# How a nanobody meets arsenate reductase

Our starting design is a 122-residue nanobody whose binding loops rest against helices and neighbouring loops of a bacterial arsenate reductase (glutaredoxin).

The target: MTRIVLYHNPRCSKSRRALELLREGGYDIQVREYLKEPLSQGELEILIQKLGIVPNKLIRTTEVIFKKLEIGNVQDLSKERCVELLVEHPELLERPILETEEKACVGRPPELILDILG

The starting binder: EVQLQASGGGLVQAGGSLRLSCAASGSEGRKLIMAWYRQSPGKERELVAKSFKSYRYLADSVKGRFTISNDAAKNTVDLQMNSLKPEDTAVYYCNALDVSLGFLYDLNEEVWGQGTQVTVSS

In silico complex, binder last:
Amino acid sequence: MTRIVLYHNPRCSKSRRALELLREGGYDIQVREYLKEPLSQGELEILIQKLGIVPNKLIRTTEVIFKKLEIGNVQDLSKERCVELLVEHPELLERPILETEEKACVGRPPELILDILG
Amino acid sequence: EVQLQASGGGLVQAGGSLRLSCAASGSEGRKLIMAWYRQSPGKERELVAKSFKSYRYLADSVKGRFTISNDAAKNTVDLQMNSLKPEDTAVYYCNALDVSLGFLYDLNEEVWGQGTQVTVSS
């Protein structure tokens, strides 16, 4: 049984669409509402490794909290600083994210999650 | 760059069938989400069907009557339209969204084909 986790925000239309795709496809998924159960530093580090992207791409710069923190250029942030921000402010995490045992991807557009499942 | 050519429209009586075809050129090695949209007079363009990998989506208004299929060898996506109704009358547009570079790009390239008219007479 392949372990599949969807990092989900029910208020996000793309996140809801990704969940629909997975359920329509019959996948047995674990839904992680990361705003209610935030990711730890260790969980984020593993997820970032599976995603294979620069960590600052996971930070939603359009959020009110990002602007209030006055970080400036997100591209100047170290990996460690990005992880720290995501631990302290889970609302900054880009979503949805699909994670399998070996891979992960950001589902924007939502259909992109299908690329790592098949 | 990806270019789309739609074909197969026309005039048909209610209850009839049509098959629309969309050929994608310049698509070698690309990951494309392919879709059909339609626009009736005085209405906004609406999604009819979408295809990516093995995933197929059909709008509720056409479920059971339309099917979407693709032919990877010909780089085409087809919309088979059965049991046509006058309310299906619209200009139909093929659309492709290039997701080959994944999430890292703020703008996925979206390409539209020329519209093809479908007219269903009662």

Residues are numbered sequentially along each chain, with no antibody scheme. Every structure here is a model, and every verdict on binding is computed from it rather than measured.

The binder's K31 in CDR1 and K53 in CDR2 form salt bridges with target D115, while its K50 pairs with target E111. Its CDR2 rings F52 and Y55 lie against target E111 and L114, with Y55 also reaching L21. In CDR3, V99 meets target P109 and L112, and F103 settles among target I53, K57, E94, V106 and R108.

All substitutions are in the binder. Each mutant is built from and compared with the baseline, the best design so far.

## 1. L58Y, V99F and F103Y

Would you say L58Y, V99F and F103Y together push affinity up or down? Down, by prediction, so the baseline stays.

L58 in CDR2 has no lasting contact, but V99 and F103 both press on the target, and the mutant finds no reliable placement. Extra bulk beside target P109 and L112 may be responsible, though we cannot separate the substitutions.

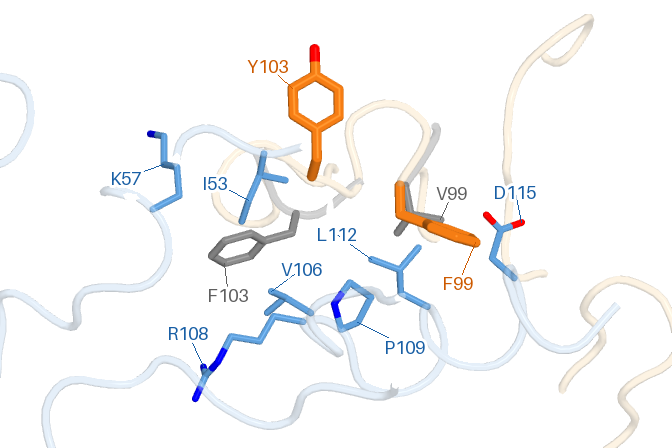
F103Y and V99F near target I53, K57, V106, R108, P109 and L112, with old side chains gray, new ones orange and target residues blue. Each close-up shows one of several predicted models, with close polar atoms joined by dashes; the text goes by what most predictions agree on, which may be fewer bonds.

## 2. V99F, S100N and F103L

True or false: V99F, S100N and F103L in CDR3 strengthen binding? False; predicted binding weakens.

S100 has no stable partner to lose. A larger residue at 99 could crowd target P109, and leucine at 103 could cover less surface than the ring, but the mutant's position is too uncertain to tell.

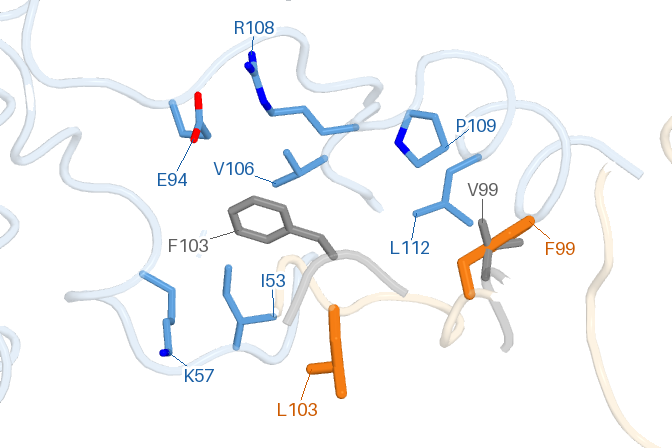
F103L and V99F laid onto the baseline's pose, near target I53, K57, E94, V106, P109 and L112.

## 3. Y55W, Y57H and N108Q

What verdict would you give Y55W and Y57H in CDR2, with N108Q in CDR3? Favourable; predicted binding rises, and this becomes the baseline.

W55 keeps the tyrosine's partners, target L21, E111 and L114. H57 grazes target R17, where Y57 makes no regular contact. The longer Q108 turns a glancing touch on target R108 into a hydrogen bond to its backbone. Binder K50 stops packing against target E111 but keeps the salt bridge. Any of the substitutions could contribute.

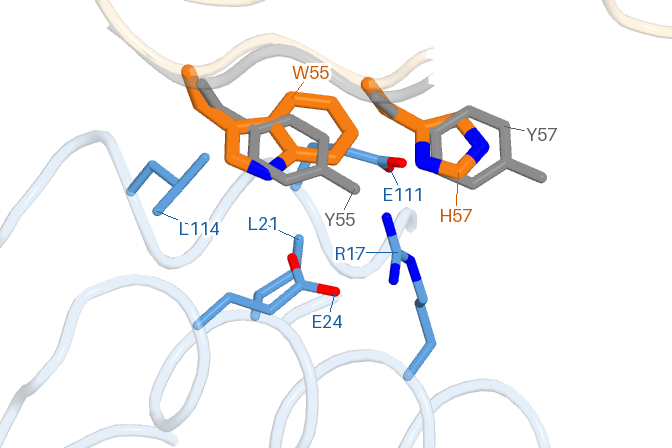
Y55W and Y57H near target R17, L21, E24, E111 and L114.

## 4. F52L and F103I

Do F52L and F103I reduce affinity? Yes, computed affinity falls sharply.

In the baseline, F52 covers target E111 and L114, and F103 lies against target I53, K57, V106 and R108. The replacements are still hydrophobic, yet no dependable pose emerges. Ring shape probably matters at one or both sites.

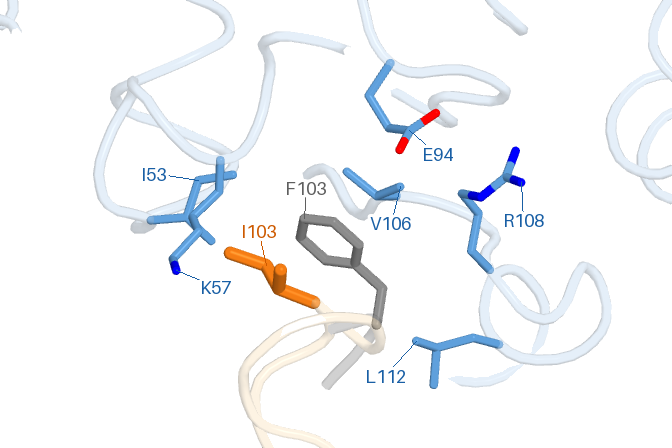
F103I among target I53, K57, E94, V106, R108 and L112.

## 5. W55Y and V99F

Is the mutant with W55Y and V99F a weaker or stronger partner? Much weaker, the prediction says.

Its placement is uncertain, so we cannot follow the contacts of W55 around target L21 or V99 around target P109. Because the starting design accommodates tyrosine at 55, suspicion falls on the bulky F99, though it is not tested alone.

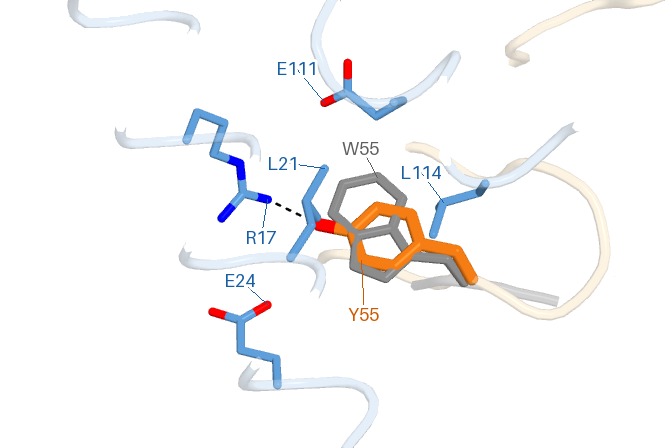
W55Y near target R17, L21, E24, E111 and L114.

## 6. F52Y

Which way do you think F52Y moves affinity? Up, in the model, and we carry it forward.

This CDR2 ring still rests on target E111 and L114, and now also touches and hydrogen-bonds to target D115. Binder K31 gives up its packing on that aspartate. The likely gain is a hydroxyl donating to a carboxylate while the ring keeps its seat.

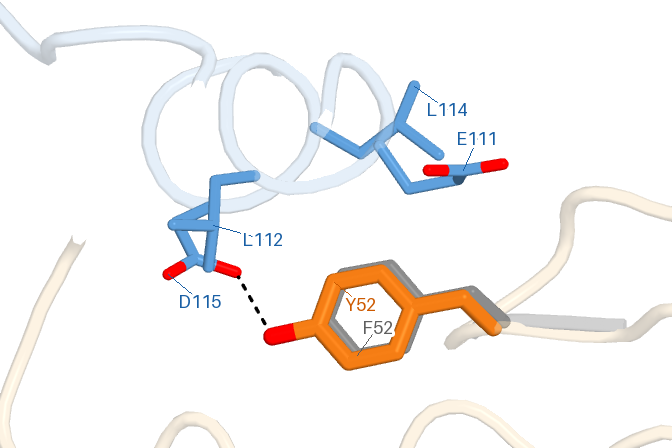
F52Y beside target E111, L112, L114 and D115.

## 7. Y52K

True or false: Y52K tightens binding? False; modelled binding is far weaker.

Lysine looks a natural match for the acidic target E111 and D115, but it removes the ring that lies against them and L114, and no convincing pose remains. Binder lysines already pair with both acids, so another may add little.

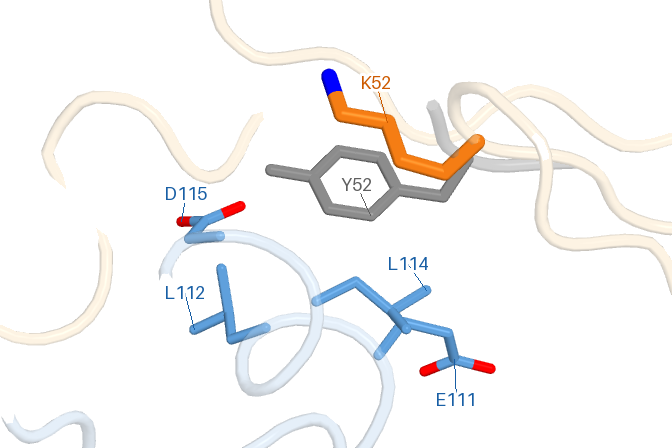
Y52K laid onto the baseline's pose, beside target E111, L112, L114 and D115.

## 8. Y52I

How would you judge Y52I? Very unfavourable; predicted binding drops steeply.

The model cannot place this mutant with confidence. Isoleucine might suit target L114 chemically, but its side chain cannot hydrogen-bond to target D115, and its short, branched shape presumably replaces a flat ring poorly.

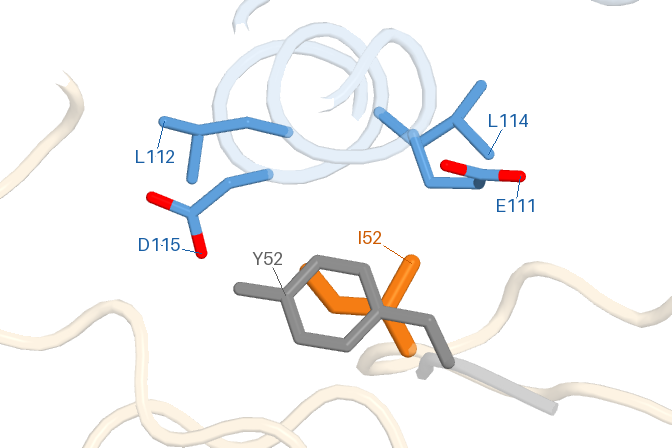
Y52I beside target E111, L112, L114 and D115.

## 9. D106Q

Does D106Q reduce affinity? No, computed affinity increases, giving us a new baseline.

Neither residue at this CDR3 position holds a steady contact with the target, so contacts do not explain the gain. Removing a negative charge might alter the loop's shape or its longer-range electrostatics.

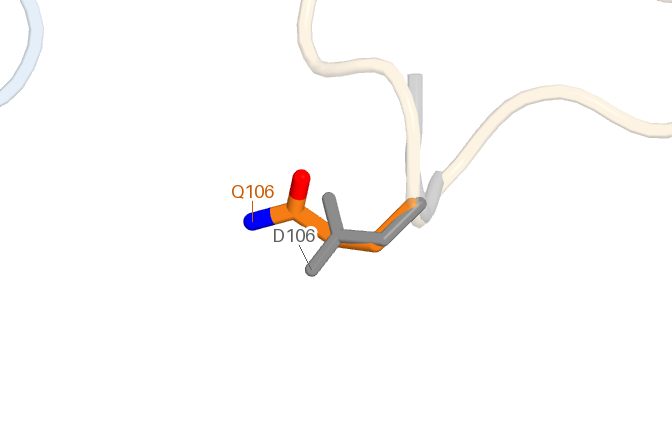
D106Q, with no target residue close enough to draw.

## 10. S54G

Does S54G make a weaker or stronger partner? Weaker, by prediction, so the baseline keeps its serine.

Position 54 in CDR2 has no lasting target contact before or after, but its neighbour K53 loses its packing against target D115. Glycine frees the backbone, which may unsettle that neighbour.

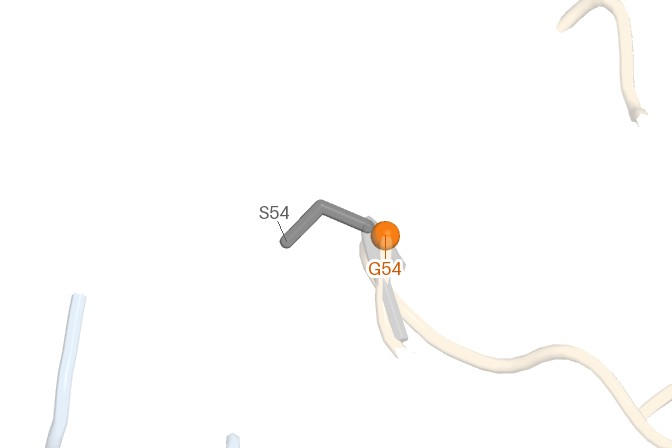
S54G, with no target residue close enough to draw.

## 11. V99I

What is your opinion of V99I: affinity up or down? Down a long way, in the model.

Like valine, I99 meets target P109 and L112. Elsewhere, however, binder I33, Y52 and K53 lose their packing on target P109, E111 and L114 respectively, although F103 gains target E94. One extra carbon appears enough to shift the wider fit.

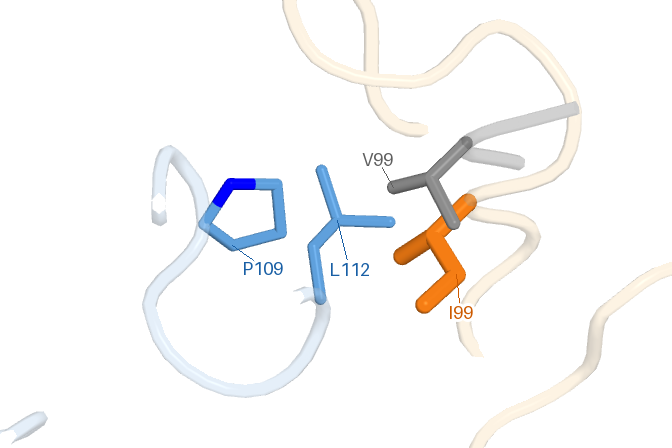
V99I against target P109 and L112.

## 12. Y52W

True or false: Y52W improves binding? False; binding is predicted to be much weaker.

Tryptophan is aromatic, but it yields no trustworthy pose. Its larger ring system may not fit where tyrosine meets target E111 and L114, and it lacks the hydroxyl that reaches target D115.

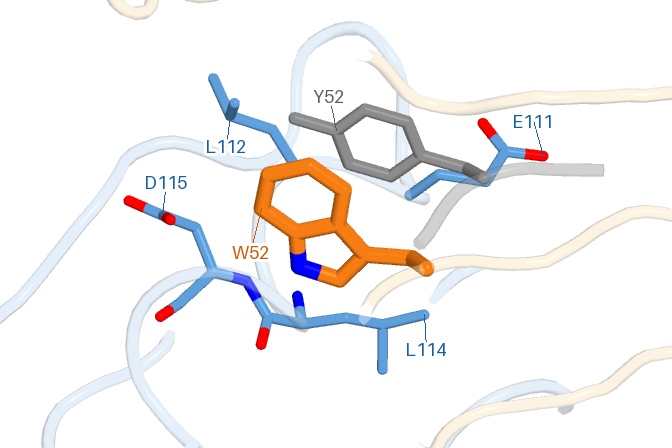
Y52W beside target E111, L112, L114 and D115.

## 13. V99S

What verdict does V99S deserve? Unfavourable; computed binding goes down.

Serine keeps valine's contact with target L112 but loses target P109. A small polar side chain probably underfills this hydrophobic spot. Set beside isoleucine's larger penalty, this suggests a narrow size window around valine.

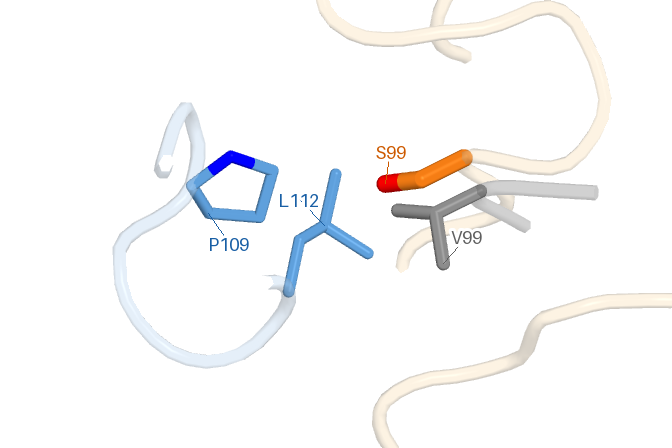
V99S near target P109 and L112.

## 14. K50N, W55L and F103I

Do K50N, W55L and F103I lower affinity? Yes, and the predicted loss is large.

Asparagine cannot keep K50's salt bridge to target E111. The other substitutions remove rings from the patches around target L21 and L114 and around target I53 and V106. With no secure pose, we cannot apportion the loss.

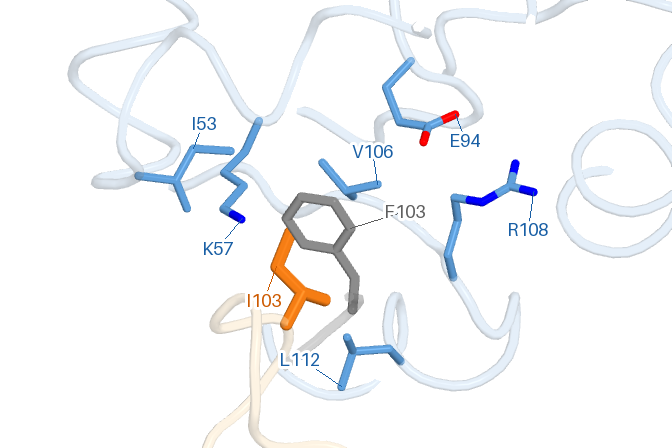
F103I among target I53, K57, E94, V106, R108 and L112.

## 15. S54G and L101G

Is the mutant combining S54G in CDR2 and L101G in CDR3 a weaker or stronger partner? Stronger, the model suggests, and both substitutions join the baseline.

Neither position steadily contacts the target before or after, while binder I33 and K53 lose their packing on target P109 and L114 respectively. The contacts therefore leave the gain unexplained. Since S54G alone harms the same baseline, L101G makes the difference, perhaps by letting CDR3 bend more easily. Whether it would help without S54G is unknown.

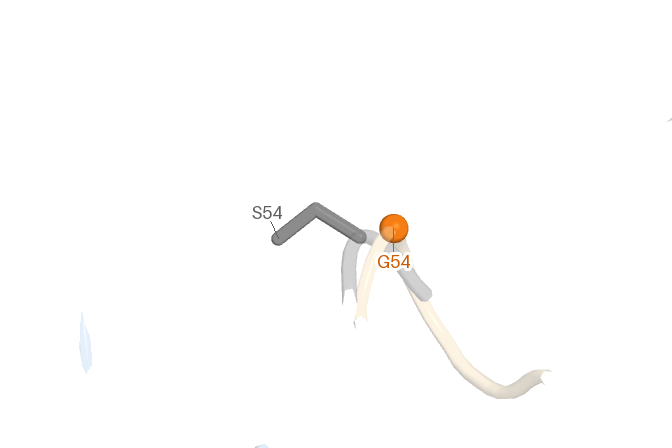
S54G in the double mutant, with no target residue near enough to draw.

## 16. Y52F

Would you expect Y52F to send affinity up or down? Down, as computed, so tyrosine stays.

Phenylalanine still touches target E111, L114 and D115, but the hydrogen bond disappears. New packing by binder K31 on target D115 and binder K53 on target L114 apparently cannot compensate, which supports a role for the hydroxyl.

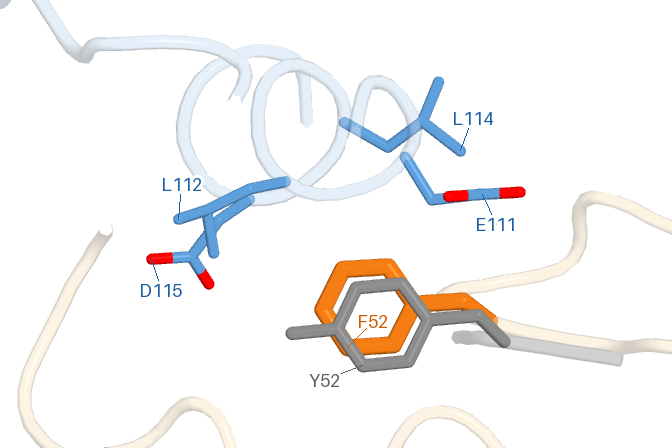
Y52F beside target E111, L112, L114 and D115.

## 17. W55Y

True or false: W55Y strengthens binding? False; predicted binding is essentially unchanged, and the baseline keeps tryptophan.

Tyrosine retains target L21 and L114, trading contact with target E111 for a hydrogen bond to target E24. Binder I33 also regains target P109. The exchange seems even, which adds to the suspicion of V99F in mutant 5 and cautions against crediting Y55W for mutant 3.

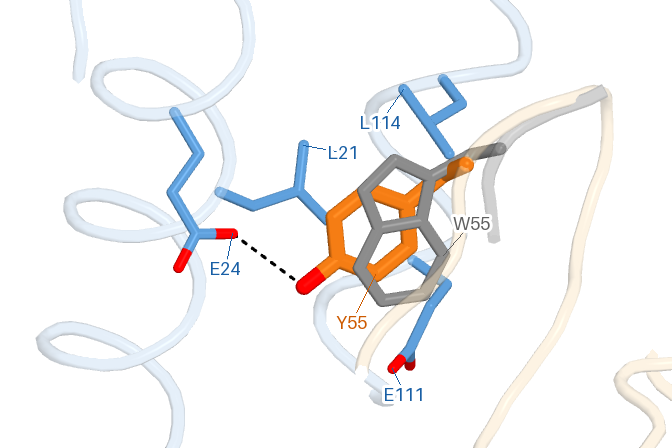
W55Y near target L21, E24, E111 and L114.

## What this target wants

The best design overall is mutant 15, which carries F52Y, S54G, Y55W, Y57H, L101G, D106Q and N108Q. Its interface is modelled with confidence, and it is predicted to bind far better than the start.

Its sequence: EVQLQASGGGLVQAGGSLRLSCAASGSEGRKLIMAWYRQSPGKERELVAKSYKGWRHLADSVKGRFTISNDAAKNTVDLQMNSLKPEDTAVYYCNALDVSGGFLYQLQEEVWGQGTQVTVSS

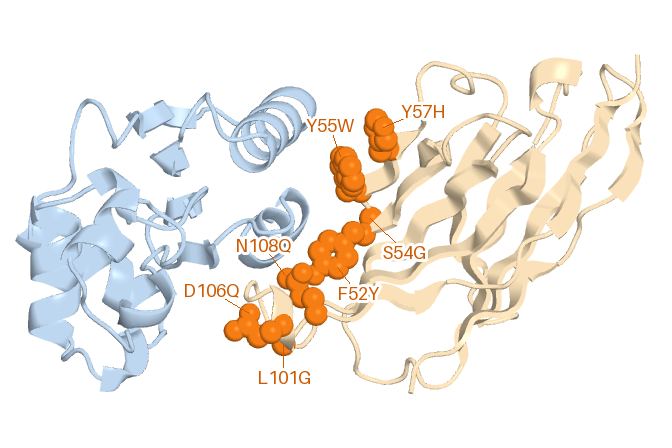
The whole final complex, with the target pale blue, the binder pale orange and side chains that differ from the start as orange spheres.

Along the target helix bearing E111, L114 and D115, the predictions favour rings flanked by positive charges. Binder K31, K50 and K53 supply the salt bridges, though none is tested alone. Position 52 does best with tyrosine, whose ring packs while its hydroxyl reaches target D115. Phenylalanine comes second, and lysine, isoleucine and tryptophan are best avoided. Position 55 accepts tryptophan or tyrosine against target L21 and L114.

In CDR3, the predictions favour valine at 99 against target P109 and L112, with neither more bulk nor a small polar replacement. They also favour keeping F103 against the patch around target I53 and V106, although its replacements all come with other substitutions. Binder Q108 adds a hydrogen bond to the backbone of target R108, of unknown individual worth.

Away from direct contact, the predictions favour glutamine at binder position 106 and glycines at 54 and 101 together, while glycine at 54 alone is one to avoid.